Researcher: The starting design is a nanobody against an MmcB family DNA repair protein from Pseudomonadota.

Target: MTAMPLSRPDITALLARGVTRMLSEHGLAPILEVPLANGRRADVMAITASGEIWIVETKSCEADYSCDAKWPEYVEFCDRFFFGVTEEFPRELIPEDAGLIVADGFGGAILRESPLRPLVGARRKAVTLLFARLAALRLTQL

Nanobody: QVQLQESGGGLVQAGGSLRLSCAASGSISSIKRGGWYRQAPGKQREFVAISMKKTTNEAGSVKGRFTISRDNAKNTVYLQMNSLEPEDTAVYYCNVGIDYERYWGQGTQVTVSA

Numbering is sequential along each chain. How does it sit?

Modeller: Every structure and binding outcome here is a computer prediction, not a measurement. The binder's CDR2 lies against the target's strands and hydrogen-bonds to Glu87 in a target loop. CDR1 rests on the target's Phe106, while CDR3 and the framework reach helical target residues, including Leu14 and Glu25.

Researcher: The first round changes the binder's lysine 53 to proline and glutamate 58 to tyrosine, both in CDR2. Lys53's backbone bonds to target Glu87; Glu58 has no steady contact. Does the target get a stronger partner?

Modeller: No, a weaker one is predicted, with no reliable placement. Proline lacks a backbone NH and might disrupt that bond, but either change could be responsible.

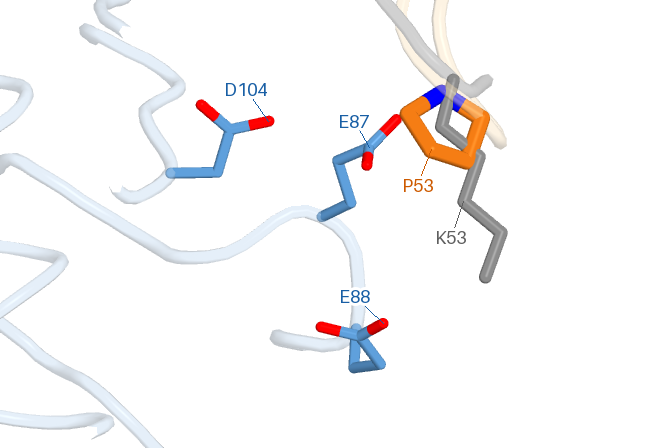
Lysine 53 to proline, with the old side chain gray, the new one orange, and target Glu87, Glu88 and Asp104 blue. Dashes in these pictures mark polar contacts in a single prediction; only those that persist from model to model count as bonds in the text.

Researcher: Binder Met52 nestles against target Glu87, Val102, Ala103 and Asp104. How does methionine 52 to isoleucine rank?

Modeller: Far below the starting design in predicted binding, and its position is uncertain. Branched isoleucine probably cannot follow this surface as long, flexible methionine does.

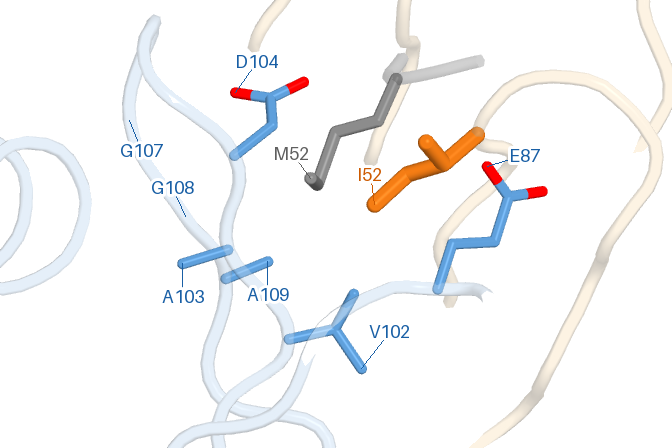
Methionine 52 to isoleucine, beside target Glu87, Val102, Ala103 and Asp104.

Researcher: In CDR3, Gly97 grazes target Phe106 and Tyr100 leans on target Leu14. True or false: glycine 97 to glutamate with tyrosine 100 to phenylalanine binds less tightly.

Modeller: True, as predicted. The model settles on no dependable arrangement, so contacts cannot say whether the added charge and bulk or the missing hydroxyl matters.

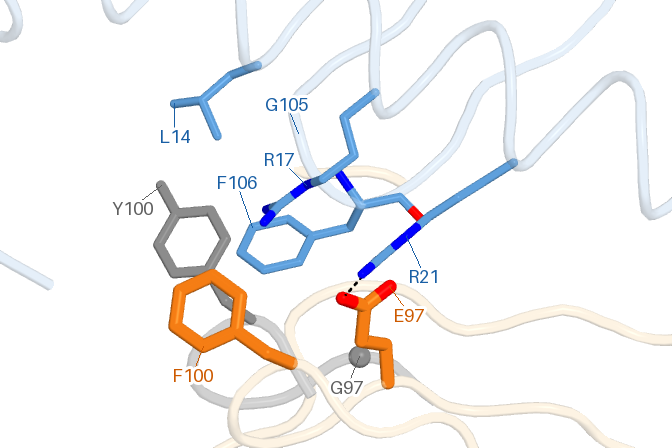
Glycine 97 to glutamate and tyrosine 100 to phenylalanine, near target Leu14 and Phe106.

Researcher: CDR2's Ile50 rests on target Gly108. Does isoleucine 50 to tryptophan tighten or loosen the modelled complex?

Modeller: It loosens it, leaving the placement unclear. The large ring may not fit so close to the target's strand.

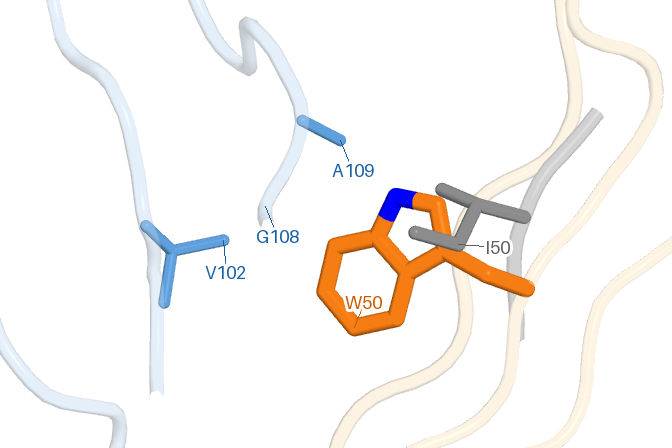
Isoleucine 50 to tryptophan, near target Gly108 and Ala109.

Researcher: Take lysine 53 to tyrosine with tyrosine 100 to glutamine, at the contacts with target Glu87 and Leu14. Do they undermine what already works?

Modeller: Yes, predicted binding falls. With no trustworthy structure, the cause stays open. The starting design remains the best so far.

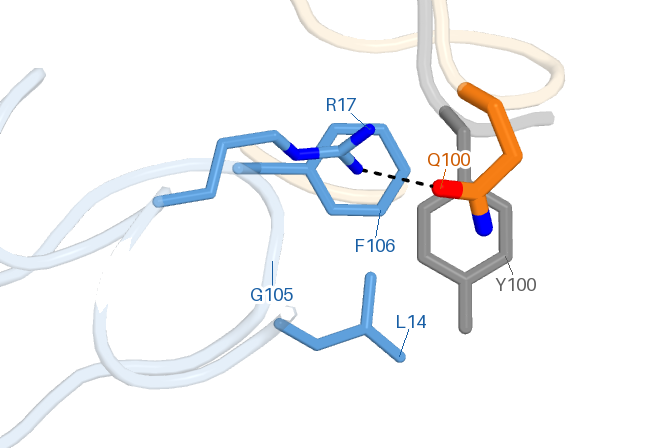
Tyrosine 100 to glutamine, near target Leu14 and Arg17.

Researcher: CDR2's Asn57 touches target Ala109 and bonds to Ile110's backbone. Does asparagine 57 to serine, with tyrosine 100 to methionine beside target Leu14, make a stronger partner?

Modeller: Yes, a stronger one in the prediction, and both changes carry forward. Ser57 only skims target Ala109, Ile110 and Leu111, and Met100 skims Leu14, Arg17 and Phe106. Binder Thr55 settles against Glu87, while binder Arg33 loses its salt bridge to Glu25. These contacts do not explain the gain.

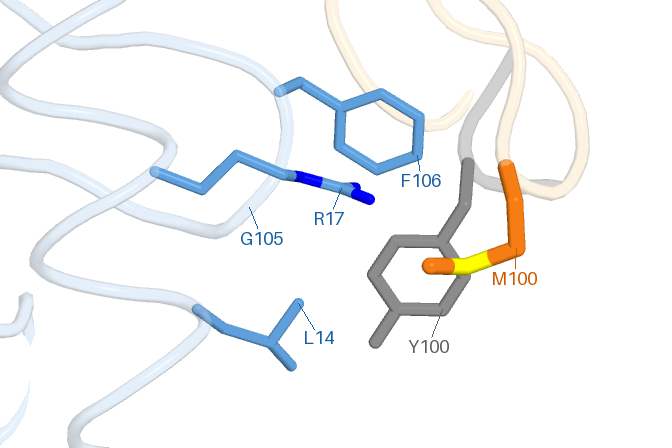
Tyrosine 100 to methionine, near target Leu14, Arg17 and Phe106.

Researcher: CDR1's Arg33 still lies against target Phe106. Where does arginine 33 to histidine rank against the best design so far?

Modeller: Far above it in predicted binding, so it is kept. His33 hydrogen-bonds to target Asp104 and fits against Asp104, Phe106 and Gly107; binder Arg102 also meets target Arg21. A compact polar ring probably suits this turn better than a long charged chain.

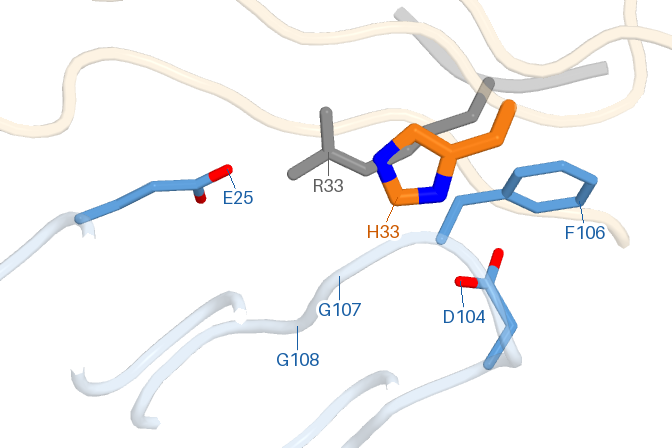
Arginine 33 to histidine, among target Asp104, Phe106 and Gly107.

Researcher: CDR3's Arg102 forms a salt bridge with target Glu25, bonds to Phe106's backbone, and touches Phe106 and the like-charged Arg21. True or false: arginine 102 to histidine, with lysine 53 to leucine at the Glu87 contact, binds less tightly.

Modeller: True in the model. Leu53 keeps the backbone bond. His102 touches and hydrogen-bonds to Arg21 but loses Glu25 and Phe106. The missing salt bridge is a plausible cause, though leucine may contribute.

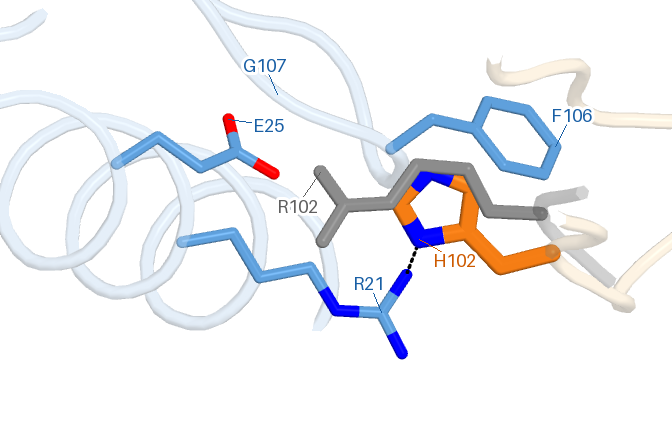
Arginine 102 to histidine, near target Arg21, Glu25 and Phe106.

Researcher: Binder Ser57 skims the target's strand, and CDR3's Asn95 has no steady contact. Do serine 57 to tryptophan and asparagine 95 to tyrosine tighten or loosen the complex?

Modeller: They tighten the modelled complex, and both carry forward. Trp57 covers target Ala109 and Leu111 and bonds to Ile110's backbone, while Tyr95 brushes Phe106 and Gly107. Binder Tyr37 replaces Phe47 against target His26, and binder Arg102 stops leaning on Phe106. Covering the hydrophobic strand may help, but the credit cannot be divided.

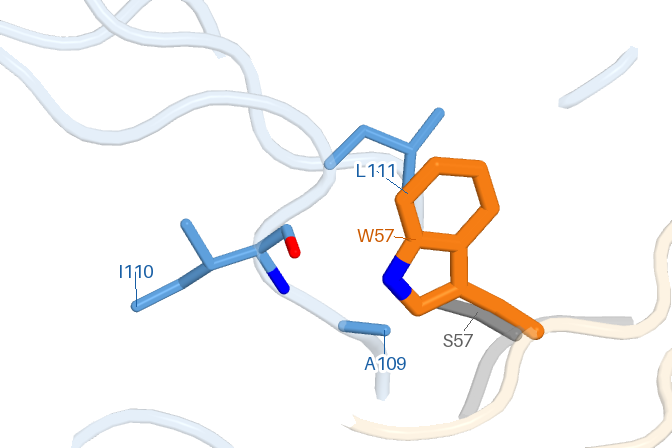
Serine 57 to tryptophan, beside target Ala109, Ile110 and Leu111.

Researcher: CDR1's Lys32 now grazes target Asp104 and Phe106, and binder Gly97 grazes Phe106. Do lysine 32 to isoleucine and glycine 97 to histidine undermine the design?

Modeller: Yes, predicted binding drops sharply. Both new side chains press on Phe106, but the binder shifts. Its His33 no longer lies against Asp104, and framework Tyr37 and Arg45 lose contacts with target Glu25. Crowding around Phe106 may displace it.

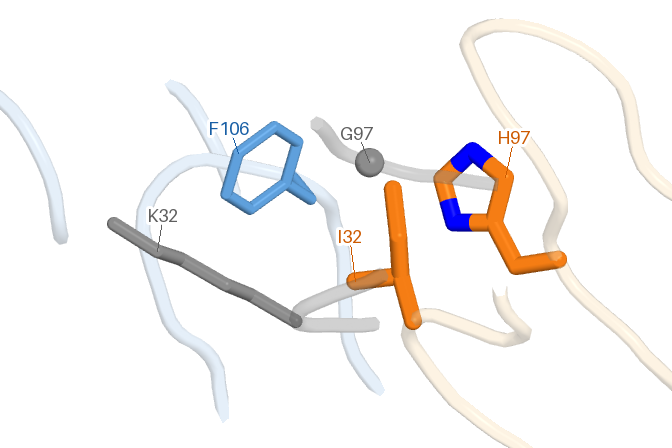
Lysine 32 to isoleucine and glycine 97 to histidine, around target Phe106.

Researcher: Binder His33 holds target Asp104, Phe106 and Gly107, and Lys53's backbone holds Glu87. Do histidine 33 to arginine and lysine 53 to arginine give a stronger partner?

Modeller: No, a much weaker one is predicted. Arg33 forms a salt bridge with Asp104 but leaves Gly107; Arg53 keeps its backbone bond and pairs with target Glu88. Given the earlier single change at 33, losing histidine's fit probably outweighs the new charge pairs.

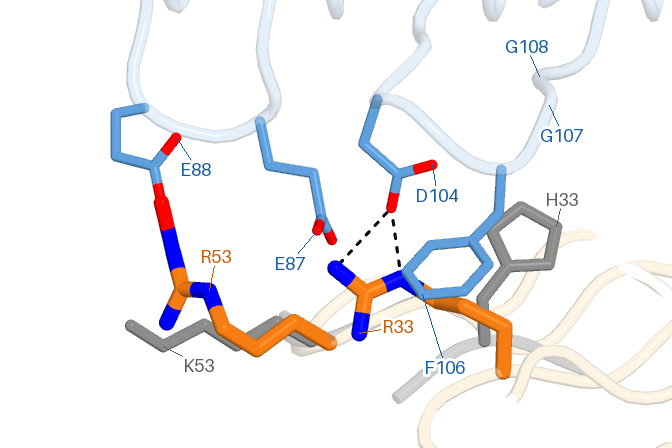
Histidine 33 to arginine and lysine 53 to arginine, near target Glu88, Asp104 and Phe106.

Researcher: CDR2's Lys54 lies against target Glu87 and bonds to it through the backbone. How does lysine 54 to arginine rank?

Modeller: Level with the best design so far in predicted binding, so lysine stays. Arg54 keeps the backbone bond and forms a salt bridge with target Glu88, perhaps too exposed to water to add much.

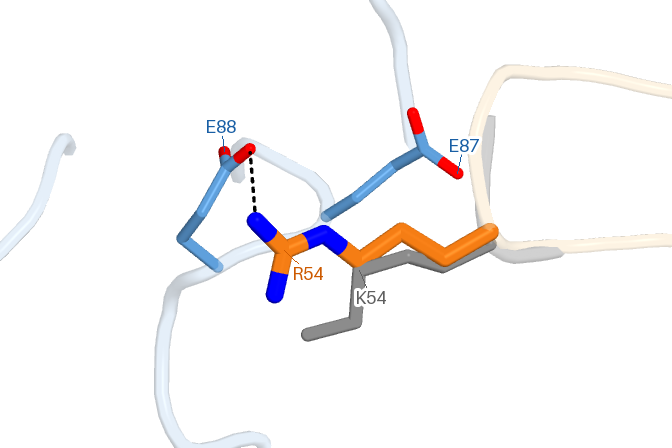
Lysine 54 to arginine, beside target Glu87 and Glu88.

Researcher: At that same Glu87 contact, true or false: lysine 54 to serine binds less tightly.

Modeller: False; predicted binding is roughly equal, and lysine stays. Ser54 retains the backbone bond and adds another hydrogen bond to Glu87. The backbone seems to matter more here than charge.

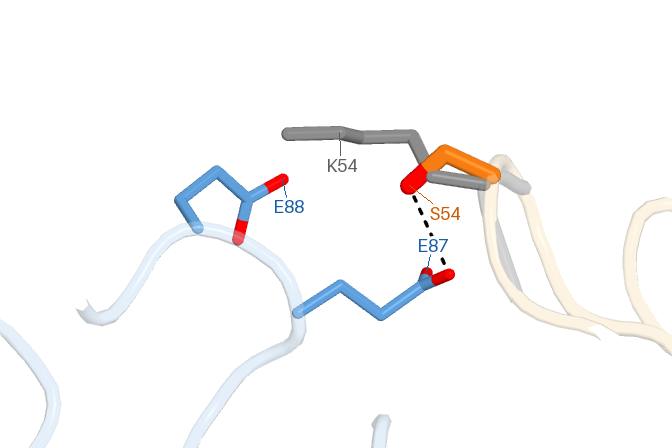
Lysine 54 to serine, beside target Glu87 and Glu88.

Researcher: Binder Trp57 holds target Ala109, Ile110 and Leu111; binder Arg102 holds Arg21, Glu25 and Phe106's backbone. Do tryptophan 57 to phenylalanine and arginine 102 to lysine tighten or loosen things?

Modeller: Neither; modelled binding is about unchanged, and they are not kept. Phe57 retains only Leu111. Lys102 leaves Arg21 but keeps the Glu25 salt bridge and the bond to Phe106. Either positive side chain may serve, although opposing effects could cancel.

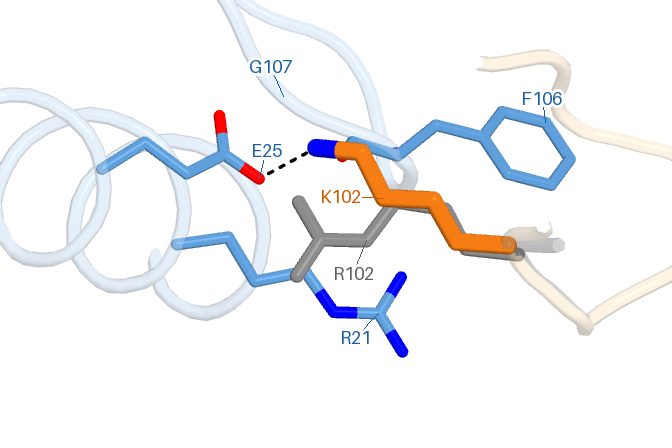
Arginine 102 to lysine, near target Arg21, Glu25 and Phe106.

Researcher: Does isoleucine 50 to asparagine, where the binder rests on target Gly108, undermine the design?

Modeller: Yes, predicted binding weakens. Asn50 bonds to Gly108's backbone, but neighbours rearrange: binder Phe47 leaves target Ala109, and Thr55 sits less closely against Glu87. Together with tryptophan's result, this suggests a preference for a medium-sized hydrophobic residue.

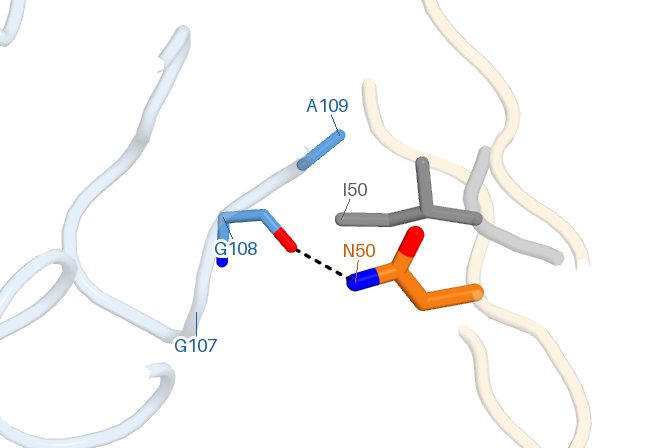
Isoleucine 50 to asparagine, beside target Gly107, Gly108 and Ala109.

Researcher: Binder Lys53 bonds to target Glu87, and Gly97 grazes Phe106. Do lysine 53 to methionine and glycine 97 to asparagine make a stronger partner?

Modeller: No, a far weaker one is predicted. Met53 trades the Glu87 bond for contact with Phe106, and Asn97 brushes Glu25 and Phe106. Binder His33, Tyr37 and Arg45 lose the same contacts as with histidine at 97. That hints that 97 has little room, though no variant changes it alone.

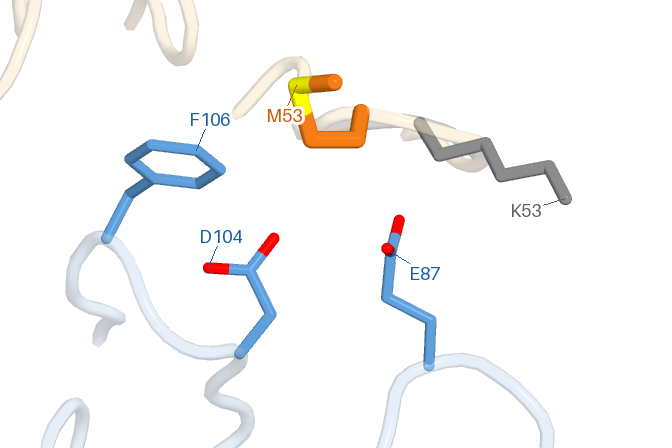
Lysine 53 to methionine, near target Glu87, Asp104 and Phe106.

Researcher: Binder Lys54 contacts target Glu87, and Met100's backbone now bonds to target Arg17. Where does lysine 54 to tyrosine with methionine 100 to tryptophan rank?

Modeller: Level with the best design so far in predicted binding, so neither is kept. Both backbone bonds survive, Tyr54 adds target Glu88, and Trp100 reaches target Leu6 and Leu14. These extra contacts may be too peripheral to matter.

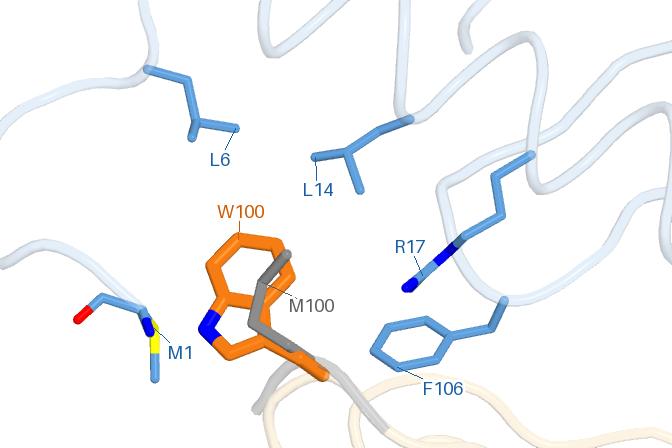
Methionine 100 to tryptophan, near target Leu6, Leu14 and Arg17.

Researcher: Which design is best overall?

Modeller: The one that gains His33, Trp57, Tyr95 and Met100. It is predicted to bind far better than the start, with a confidently modelled interface.

Final sequence: QVQLQESGGGLVQAGGSLRLSCAASGSISSIKHGGWYRQAPGKQREFVAISMKKTTWEAGSVKGRFTISRDNAKNTVYLQMNSLEPEDTAVYYCYVGIDMERYWGQGTQVTVSA

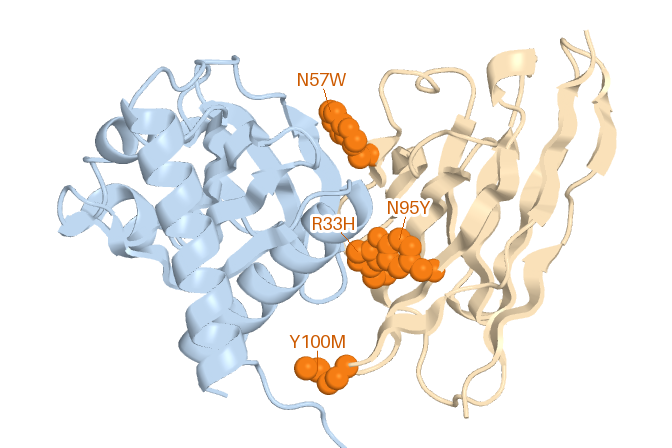
The final complex, with the target pale blue, the binder pale orange, and side chains that differ from the start as orange spheres.

Researcher: What does this target want from a binder?

Modeller: The predictions favor a close fit along the target's strands and the Phe106 turn. The clearest preferences are binder histidine at 33, bonding to Asp104; flexible methionine at 52, over Val102 to Asp104; and medium-sized, hydrophobic isoleucine at 50, on Gly108.

They also favor keeping the backbone bonds from binder positions 53 to 55 to target Glu87, with several side chains tolerated at 54. Less certainly, an aromatic at 57 suits target Leu111, and a positive residue at 102 suits target Glu25, which framework Tyr37, Arg45 and Trp104 also contact.

Avoid arginine at 33, isoleucine at 52, and tryptophan or asparagine at 50. Be cautious about replacing Lys53 or Gly97: every such variant has weaker predicted binding, though always alongside another change. Extra salt bridges or contacts do not by themselves improve the predictions.